# An antibody Fv against a DUF3006 domain-containing protein

An aspartate on an exposed strand marked the centre of the site, offering the antibody both its backbone and its charged side chain. It belonged to the target, a DUF3006 domain-containing protein from Oscillospiraceae. All structures and binding outcomes described here were computed rather than measured.

Target sequence: MIHLSIDRFEGDYAVCENSGGEMSDILICLLPKGIKEGDIVALHDDGHYEFDIAETERRRKEIIDLQNKLFEE

Starting Fv: VH: QVQLQQSGAELVKPGASVKLSCTPSGFTLTYYLIQWVKQRPEQGLEWIGRISPSSGNTKYDPKFQGKATITADTSSNTAYLQLSSLTSEDTAVYYCASMPLYIVPRGEKDYWGQGTTVTVSS VL: DIEMTQSPSSLGVSVGEKVTMSCKSSQNLLNEEKGMSALAWYQQKPGQSPKLLIYWESYRFSGVPDRFTGTGSGTDFTLTISSVKAEDLAVYYCQQFSHYPYTFGAGTKLELK

Structure prediction before any mutation:
Amino acid sequence: MIHLSIDRFEGDYAVCENSGGEMSDILICLLPKGIKEGDIVALHDDGHYEFDIAETERRRKEIIDLQNKLFEE
Amino acid sequence: QVQLQQSGAELVKPGASVKLSCTPSGFTLTYYLIQWVKQRPEQGLEWIGRISPSSGNTKYDPKFQGKATITADTSSNTAYLQLSSLTSEDTAVYYCASMPLYIVPRGEKDYWGQGTTVTVSS
Amino acid sequence: DIEMTQSPSSLGVSVGEKVTMSCKSSQNLLNEEKGMSALAWYQQKPGQSPKLLIYWESYRFSGVPDRFTGTGSGTDFTLTISSVKAEDLAVYYCQQFSHYPYTFGAGTKLELK
């Protein structure tokens, strides 16, 4: 199982980033419906893409926590 | 511009084994499915099998069960095809390629290796 | 195993002609969840490795000229070259990736008349 972050959309393709910062292309129609930039998807060995709610929310919390640190007085 | 680099030609005797290698340039193997394909002289393409390097999971055409063993080493970023008990029927070019199922590396166009020629002769 | 039947086995053409070639599968290749058939087309020029042209039935791979078009339905697939160029002389293979083993067709050889 592989985790990929949706970076942007270009035509029929989603440009995705892996944990090592490498970029790959995925046909948008292979992704779960409603996928947005910043969402995390998991690719299974059988080729199924799954929206990774837990990882998406964990990354959002990391961003919020960093923002909160920046605004500490 | 190099995609998948395969090991050099092999001249081997019947009954021997050979291990062919396939190393991506510019991308990490574990994010892609890697297939191996056989092509005998002036013949078509035969699917041998594939590996998911992240999990080590493999699938083979039943015709190659016991003949072919597909492995991957994530630390060296390399996939392998081992052929055992070689006969003249194993004389062919062997290709590795990323499978275009679900994800493709960005940028480069040729995701097939250059092929490795295996020649089995006495 | 899914049998992939390509026709014709060879085809003679002139530069500029429209060409079609057929690939038929013994079983339905449609992935109902994705709404697309799990089929790829490859081009192999003499002395070269195969190159991906089309995947998921109709999606042109990056850098493939728009004169190449894949169409089809579940079991019947067509590769069309709208205006053949000399550089298109090759053997064309289809491959299904719906059910293991992921079988290839026998190929269609495109030749100059």

Residues are numbered sequentially along each chain, not by an antibody scheme. Binder residues are labelled heavy or light, and the baseline is the best design so far.

## 1. Heavy S54A

Heavy S54, in CDR-H2, only grazed target M1, I2 and D45. With alanine in its place, the variant was predicted to bind about as well as the baseline, and the change was not kept. Alanine made no lasting contact, suggesting that the hydroxyl had contributed little.

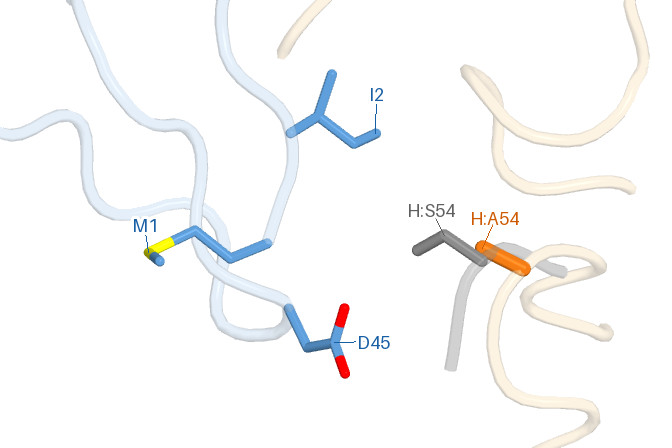
Heavy S54A beside target M1, I2 and D45, with the old side chain gray, the new one orange and target residues blue. Dashes in these pictures mark polar contacts in a single prediction; the discussion ignores those that don't recur across predictions.

## 2. Heavy I103G/light Y59S

Heavy I103, in CDR-H3, rested against target L4, S24, I26 and L43, while light Y59, in CDR-L2, covered target D12, L27 and C29. Shrinking both gave a variant predicted to bind worse, so the baseline stood. No reliable pose emerged. Lost nonpolar surface was a likely cause, though neither change was tested alone.

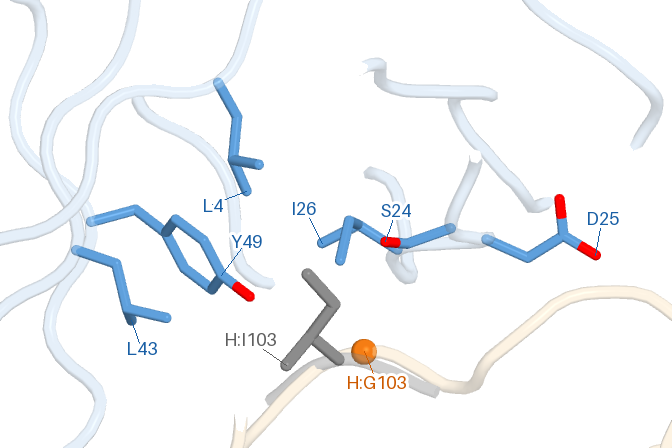
Heavy I103G among target L4, S24, I26 and L43.

## 3. Heavy R106Y

Heavy R106, in CDR-H3, formed salt bridges with target E10 and D25, despite the nearby positive charge of target R8. It also lay along target V15, M23 and S24, pairing backbones with M23. The tyrosine variant was predicted to bind far more weakly and was dropped. It could not be placed with confidence, probably because a rigid, neutral ring could not replace a flexible cation between the carboxylates.

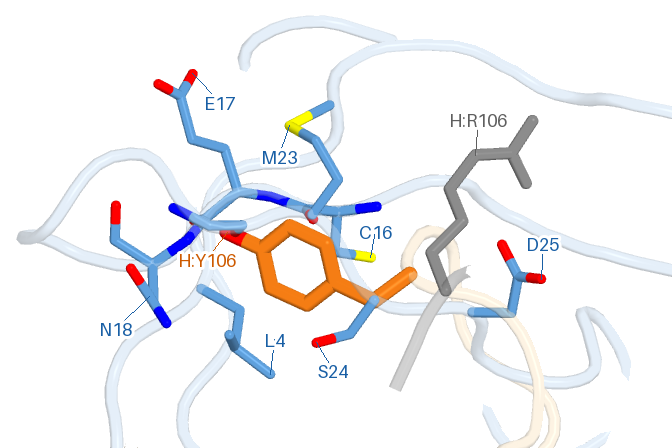
Heavy R106Y laid onto the baseline pose, near target E22, M23, S24 and D25.

## 4. Heavy S52D/N57R

Heavy S52 and N57, both in CDR-H2, hydrogen-bonded to target D45. Predicted binding was far worse with aspartate and arginine there, and the pair was discarded. The pose was uncertain. The new aspartate may have repelled target D45, or the long arginine may have crowded it.

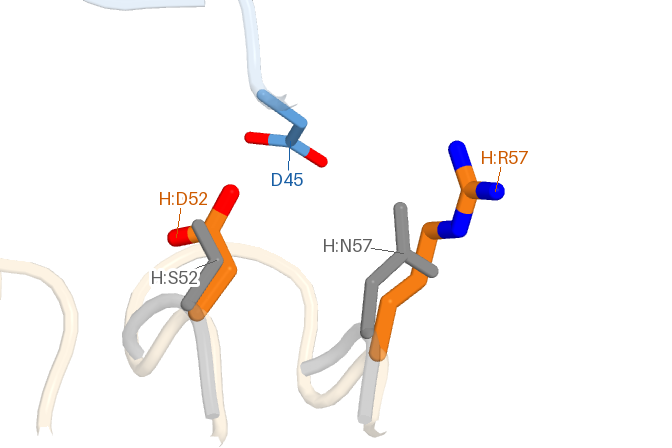
Heavy S52D/N57R laid onto the baseline pose around target D45.

## 5. Heavy Y31E

In CDR-H1, heavy Y31 leaned on target I2 and N18 and hydrogen-bonded to target S19. With glutamate there, the Fv was predicted to bind far worse, leaving the baseline unchanged. No dependable arrangement was found. A carboxylate was presumably a poor substitute for the broad packing face of a ring.

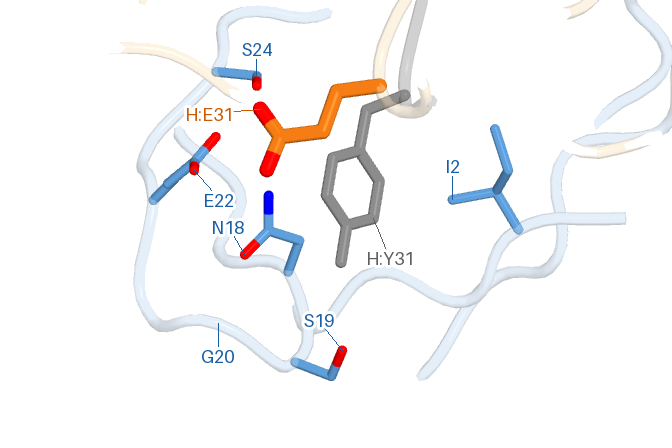
Heavy Y31E laid onto the baseline pose, near target I2, N18, S19 and E22.

## 6. Heavy S55Y/I103Y

Tyrosines replaced heavy S55, a CDR-H2 hydrogen-bond partner of target D45, and heavy I103, which touched target L4, S24, I26 and L43. Predicted binding was essentially unchanged, and the baseline was retained.

Heavy Y55 spread over target M1, I2, H44 and D45, hydrogen-bonding to the backbones of I2 and L43. Heavy Y103 still met target L4 and S24 and added hydrogen bonds to N18 and E22. However, heavy T28 and Y32 lost their bonds to target E22 and S24, so gains and losses may have cancelled.

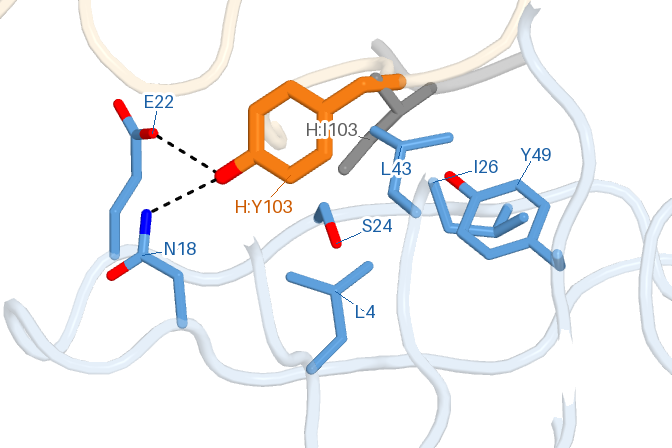
Heavy I103Y among target L4, N18, E22 and S24.

## 7. Heavy R50H/light Y55R

Heavy R50, in CDR-H2, brushed target D45. Light Y55, a framework residue, hydrogen-bonded to target Y13 and lay against L27. Changed together, they gave a variant predicted to bind far more weakly, which was set aside. Its pose was unresolved. A charge beside the nonpolar target L27 was plausibly costly, although the histidine may have contributed.

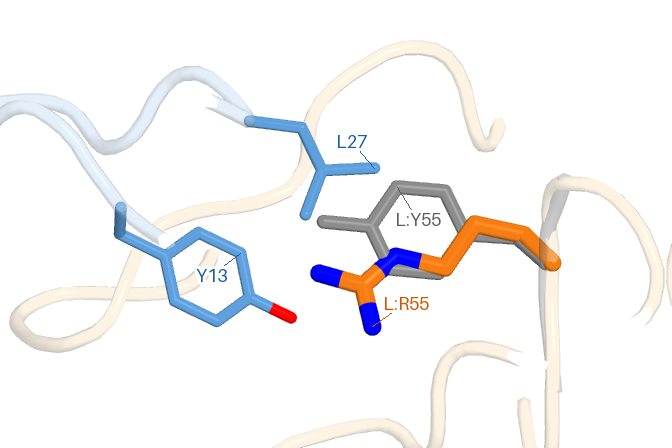
Light Y55R laid onto the baseline pose beside target Y13 and L27.

## 8. Heavy N57W/light W56Q

Heavy N57 hydrogen-bonded to target D45, and light W56, in CDR-L2, covered target L27 and L30. This variant was predicted to bind worse and was not carried forward. Its contacts could not be assigned reliably. Stripping a ring from the leucines, or forcing one in beside the aspartate, could each explain the decline.

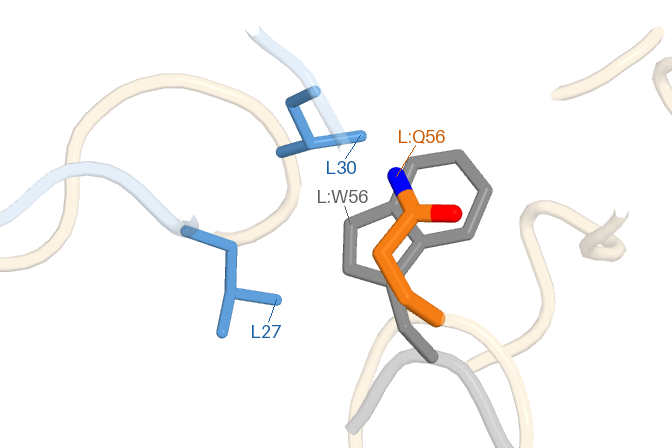
Light W56Q beside target L27 and L30.

## 9. Heavy Y31K/Y102K

Lysines replaced heavy Y31, beside target I2, N18 and S19, and heavy Y102, a CDR-H3 residue touching target D46, G47 and Y49. The backbone of heavy Y102 also hydrogen-bonded to target Y49. Binding was predicted to be far weaker, so both tyrosines stayed. No convincing pose formed. Both charges had now fared badly at heavy 31, hinting that losing the ring mattered, though the second change clouded the comparison.

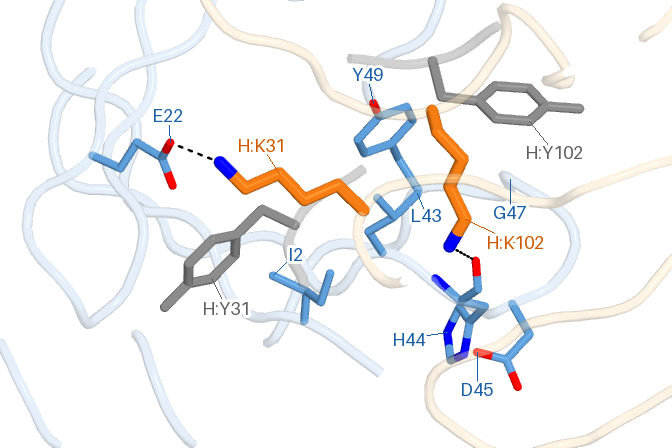
Heavy Y31K/Y102K with target I2, E22, L43, G47 and Y49.

## 10. Heavy R106K/light W56F

Heavy R106 bridged target E10 and D25, while light W56 sat on target L27 and L30. The lysine and phenylalanine variant was predicted to bind more weakly, and the baseline held. The modelled complex was unreliable. Charge and aromaticity were preserved, so the forked guanidinium group, the larger indole ring or both probably mattered.

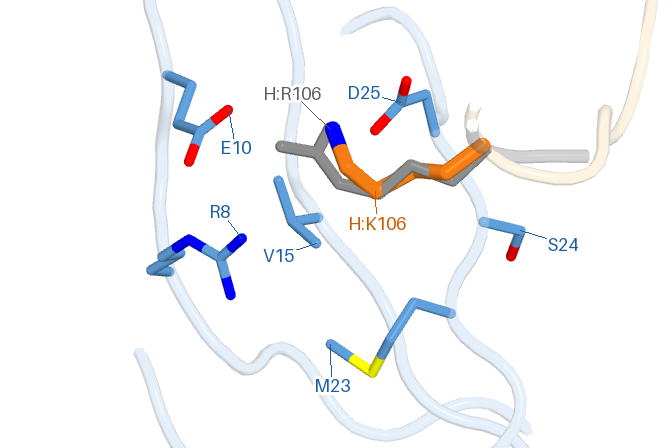
Heavy R106K near target R8, E10, M23 and D25.

## 11. Heavy Y31H/light K34V

Heavy Y31 contacted target I2, N18 and S19. Light K34, in CDR-L1, touched target L30 and hydrogen-bonded to its backbone. With histidine and valine substituted, the Fv was predicted to bind far worse, and neither was kept. Its placement remained doubtful. Histidine offered a smaller, more polar ring and valine had no side-chain donor, so either could have been responsible.

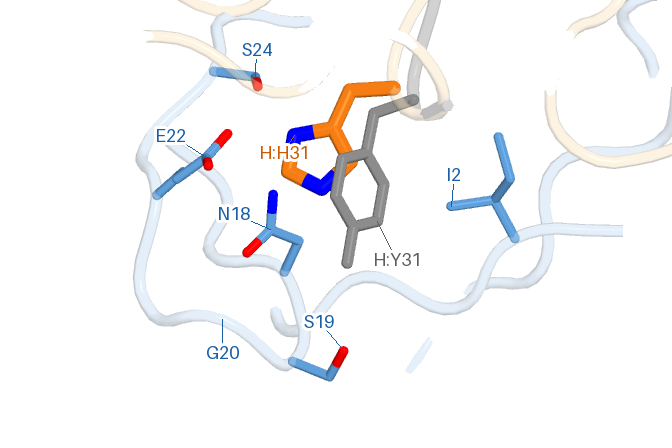
Heavy Y31H laid onto the baseline pose, near target I2, N18 and S19.

## 12. Heavy V104I/light Y55F

Heavy V104, in CDR-H3, rested on target D25 and paired with its backbone. Light Y55 hydrogen-bonded to target Y13 and touched L27. The variant was predicted to bind better and became the baseline.

Heavy I104 kept the backbone bond but not the packing, and heavy I103 lost contact with target I26. Light F55 now lay against both target Y13 and L27. That patch may have favored a plain nonpolar ring, although the credit could not be divided between the changes.

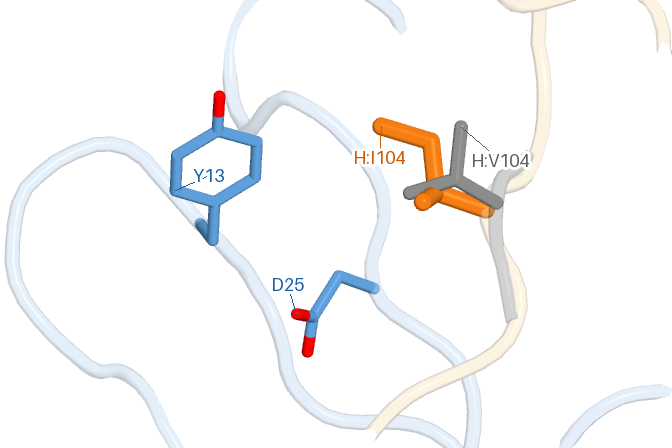
Heavy V104I beside target Y13 and D25.

## 13. Heavy T28S/Y102L

Heavy T28, in CDR-H1, hydrogen-bonded to target E22 through backbone and side chain. Heavy Y102 now touched target L43, D46 and G47, with its backbone bonded to Y49. The variant was predicted to bind worse than the new baseline and was dropped.

Heavy S28 kept only the backbone bond. Heavy L102 shifted onto target L30 and Y49 and lost its own backbone bond, while light E33 let go of target H48. Added packing elsewhere apparently did not repay these lost hydrogen bonds.

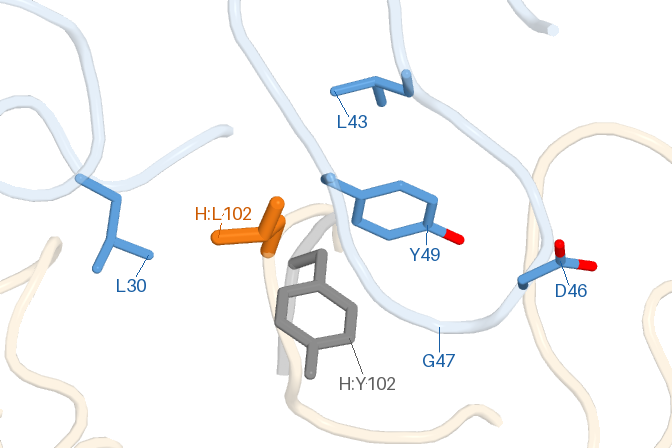
Heavy Y102L among target L30, L43, D46, G47 and Y49.

## 14. Heavy Y31D/Y102L

Leucine again replaced heavy Y102 beside target G47 and Y49, and aspartate replaced heavy Y31 beside target I2, N18 and S19. Far weaker binding was predicted, and the baseline remained. No trustworthy pose was obtained. The steeper fall than in the previous variant suggested an added cost from trading the heavy 31 ring for a charge.

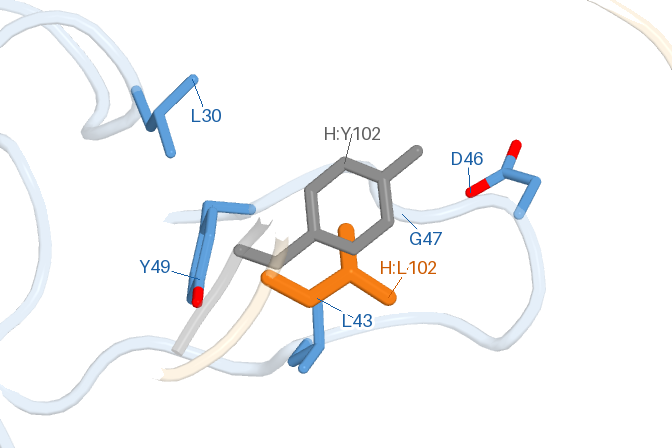
Heavy Y102L with target L30, L43, D46, G47 and Y49.

## 15. Heavy I104G/light E33D

Heavy I104 paired backbones with target D25, and light E33, in CDR-L1, hydrogen-bonded to target H48. Shortening both produced a variant predicted to bind far worse, which was discarded. Its geometry was uncertain. Glycine may have loosened the loop at the strand pairing, and aspartate may have fallen short of the histidine.

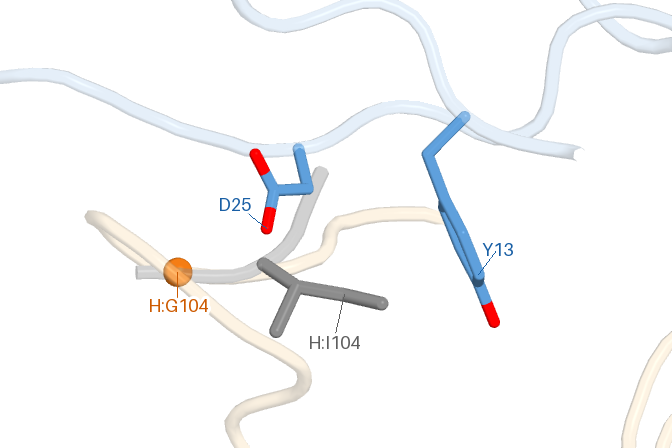
Heavy I104G beside target Y13 and D25.

## 16. Heavy S54V/light F55L

Heavy S54 skimmed target M1, I2 and D45, while light F55 lay against target Y13 and L27. The Fv carrying valine and leucine was predicted to bind far more weakly, so the baseline stood. It had no well-defined pose. Light 55 may have needed a flat ring, or the branched valine may have crowded a turn that tolerated alanine.

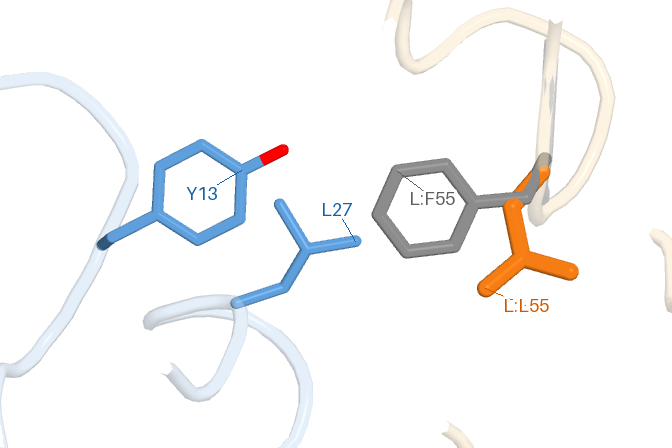
Light F55L laid onto the baseline pose beside target Y13 and L27.

## 17. Heavy L101Q

Heavy L101, in CDR-H3, made only glancing contact with target L30. With glutamine there, the variant was predicted to bind far more tightly and became the baseline.

Glutamine scarcely reached target L30 either, so its own contacts did not explain the gain. Elsewhere, heavy Y31 moved from target I2 to G20, bonding to its backbone, and heavy R50 bonded to the backbone of target D45. Heavy R106 lost contact with target S24, as did light E33 with target H48. An indirect effect on how the loops were seated was possible.

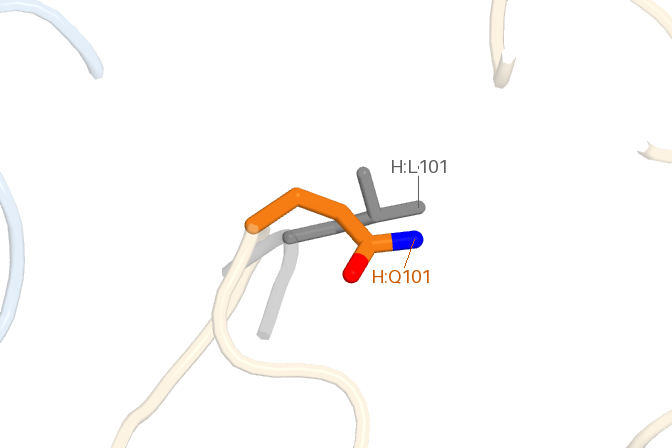
Heavy L101Q, with no target residue close enough to be drawn.

## 18. Heavy L29I/Y102F

Heavy L29, in CDR-H1, had no persistent target contact. Heavy Y102 rested on target G47, with its backbone bonded to Y49. This variant was predicted to bind better, and both changes were kept.

Heavy I29 also stayed off the target, heavy F102 preserved the tyrosine's contacts, and heavy Y31 lost its bond to target S19. The hydroxyl at heavy 102 thus appeared dispensable, but the contacts left the improvement unexplained.

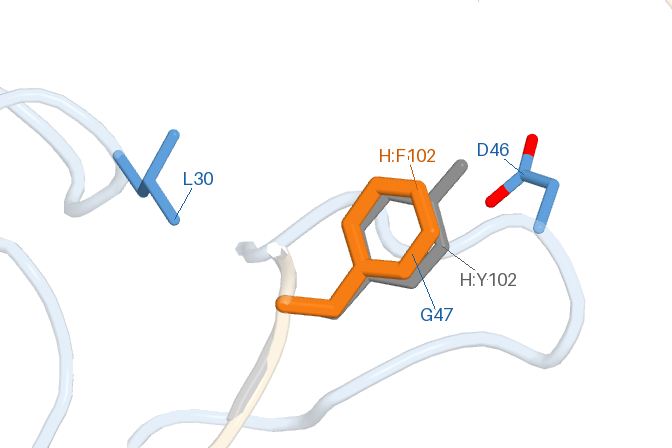
Heavy Y102F near target L30, D46 and G47.

## The resulting design and the target's preferences

The best design carried heavy L29I/L101Q/Y102F/V104I and light Y55F. It was predicted to bind far better than the starting Fv, with a confidently modelled interface.

Final Fv: VH: QVQLQQSGAELVKPGASVKLSCTPSGFTITYYLIQWVKQRPEQGLEWIGRISPSSGNTKYDPKFQGKATITADTSSNTAYLQLSSLTSEDTAVYYCASMPQFIIPRGEKDYWGQGTTVTVSS VL: DIEMTQSPSSLGVSVGEKVTMSCKSSQNLLNEEKGMSALAWYQQKPGQSPKLLIFWESYRFSGVPDRFTGTGSGTDFTLTISSVKAEDLAVYYCQQFSHYPYTFGAGTKLELK

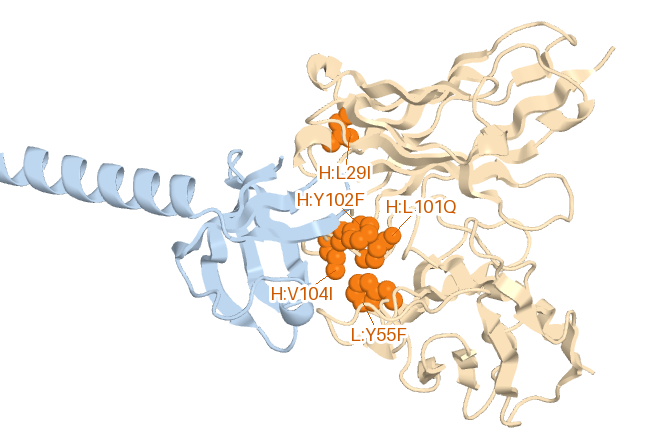
The final complex, with the target pale blue, the binder pale orange and side chains that differ from the start as orange spheres.

The predictions favored a CDR-H3 paired with the target strand at M23 and D25, with arginine at heavy 106 bridging target E10 and D25. They also favored a bulky side chain at heavy 103, a branched one at heavy 104, and rings at heavy 31 and 102. Glutamine at heavy 101 gave the only gain traced to a single change, apparently an indirect one.

On the flanks, the preferred design set aromatic light 55, 56 and 59 against the patch formed by target Y13, L27 and L30. Hydrogen-bond donors at heavy 50, 52 and 55 surrounded target D45, and heavy T28 held target E22.

The predictions argued most directly against tyrosine at heavy 106 and glutamate at heavy 31. Paired changes also cautioned against glycine at heavy 103 or 104, an acid beside target D45, and replacing the interface rings with smaller or charged side chains.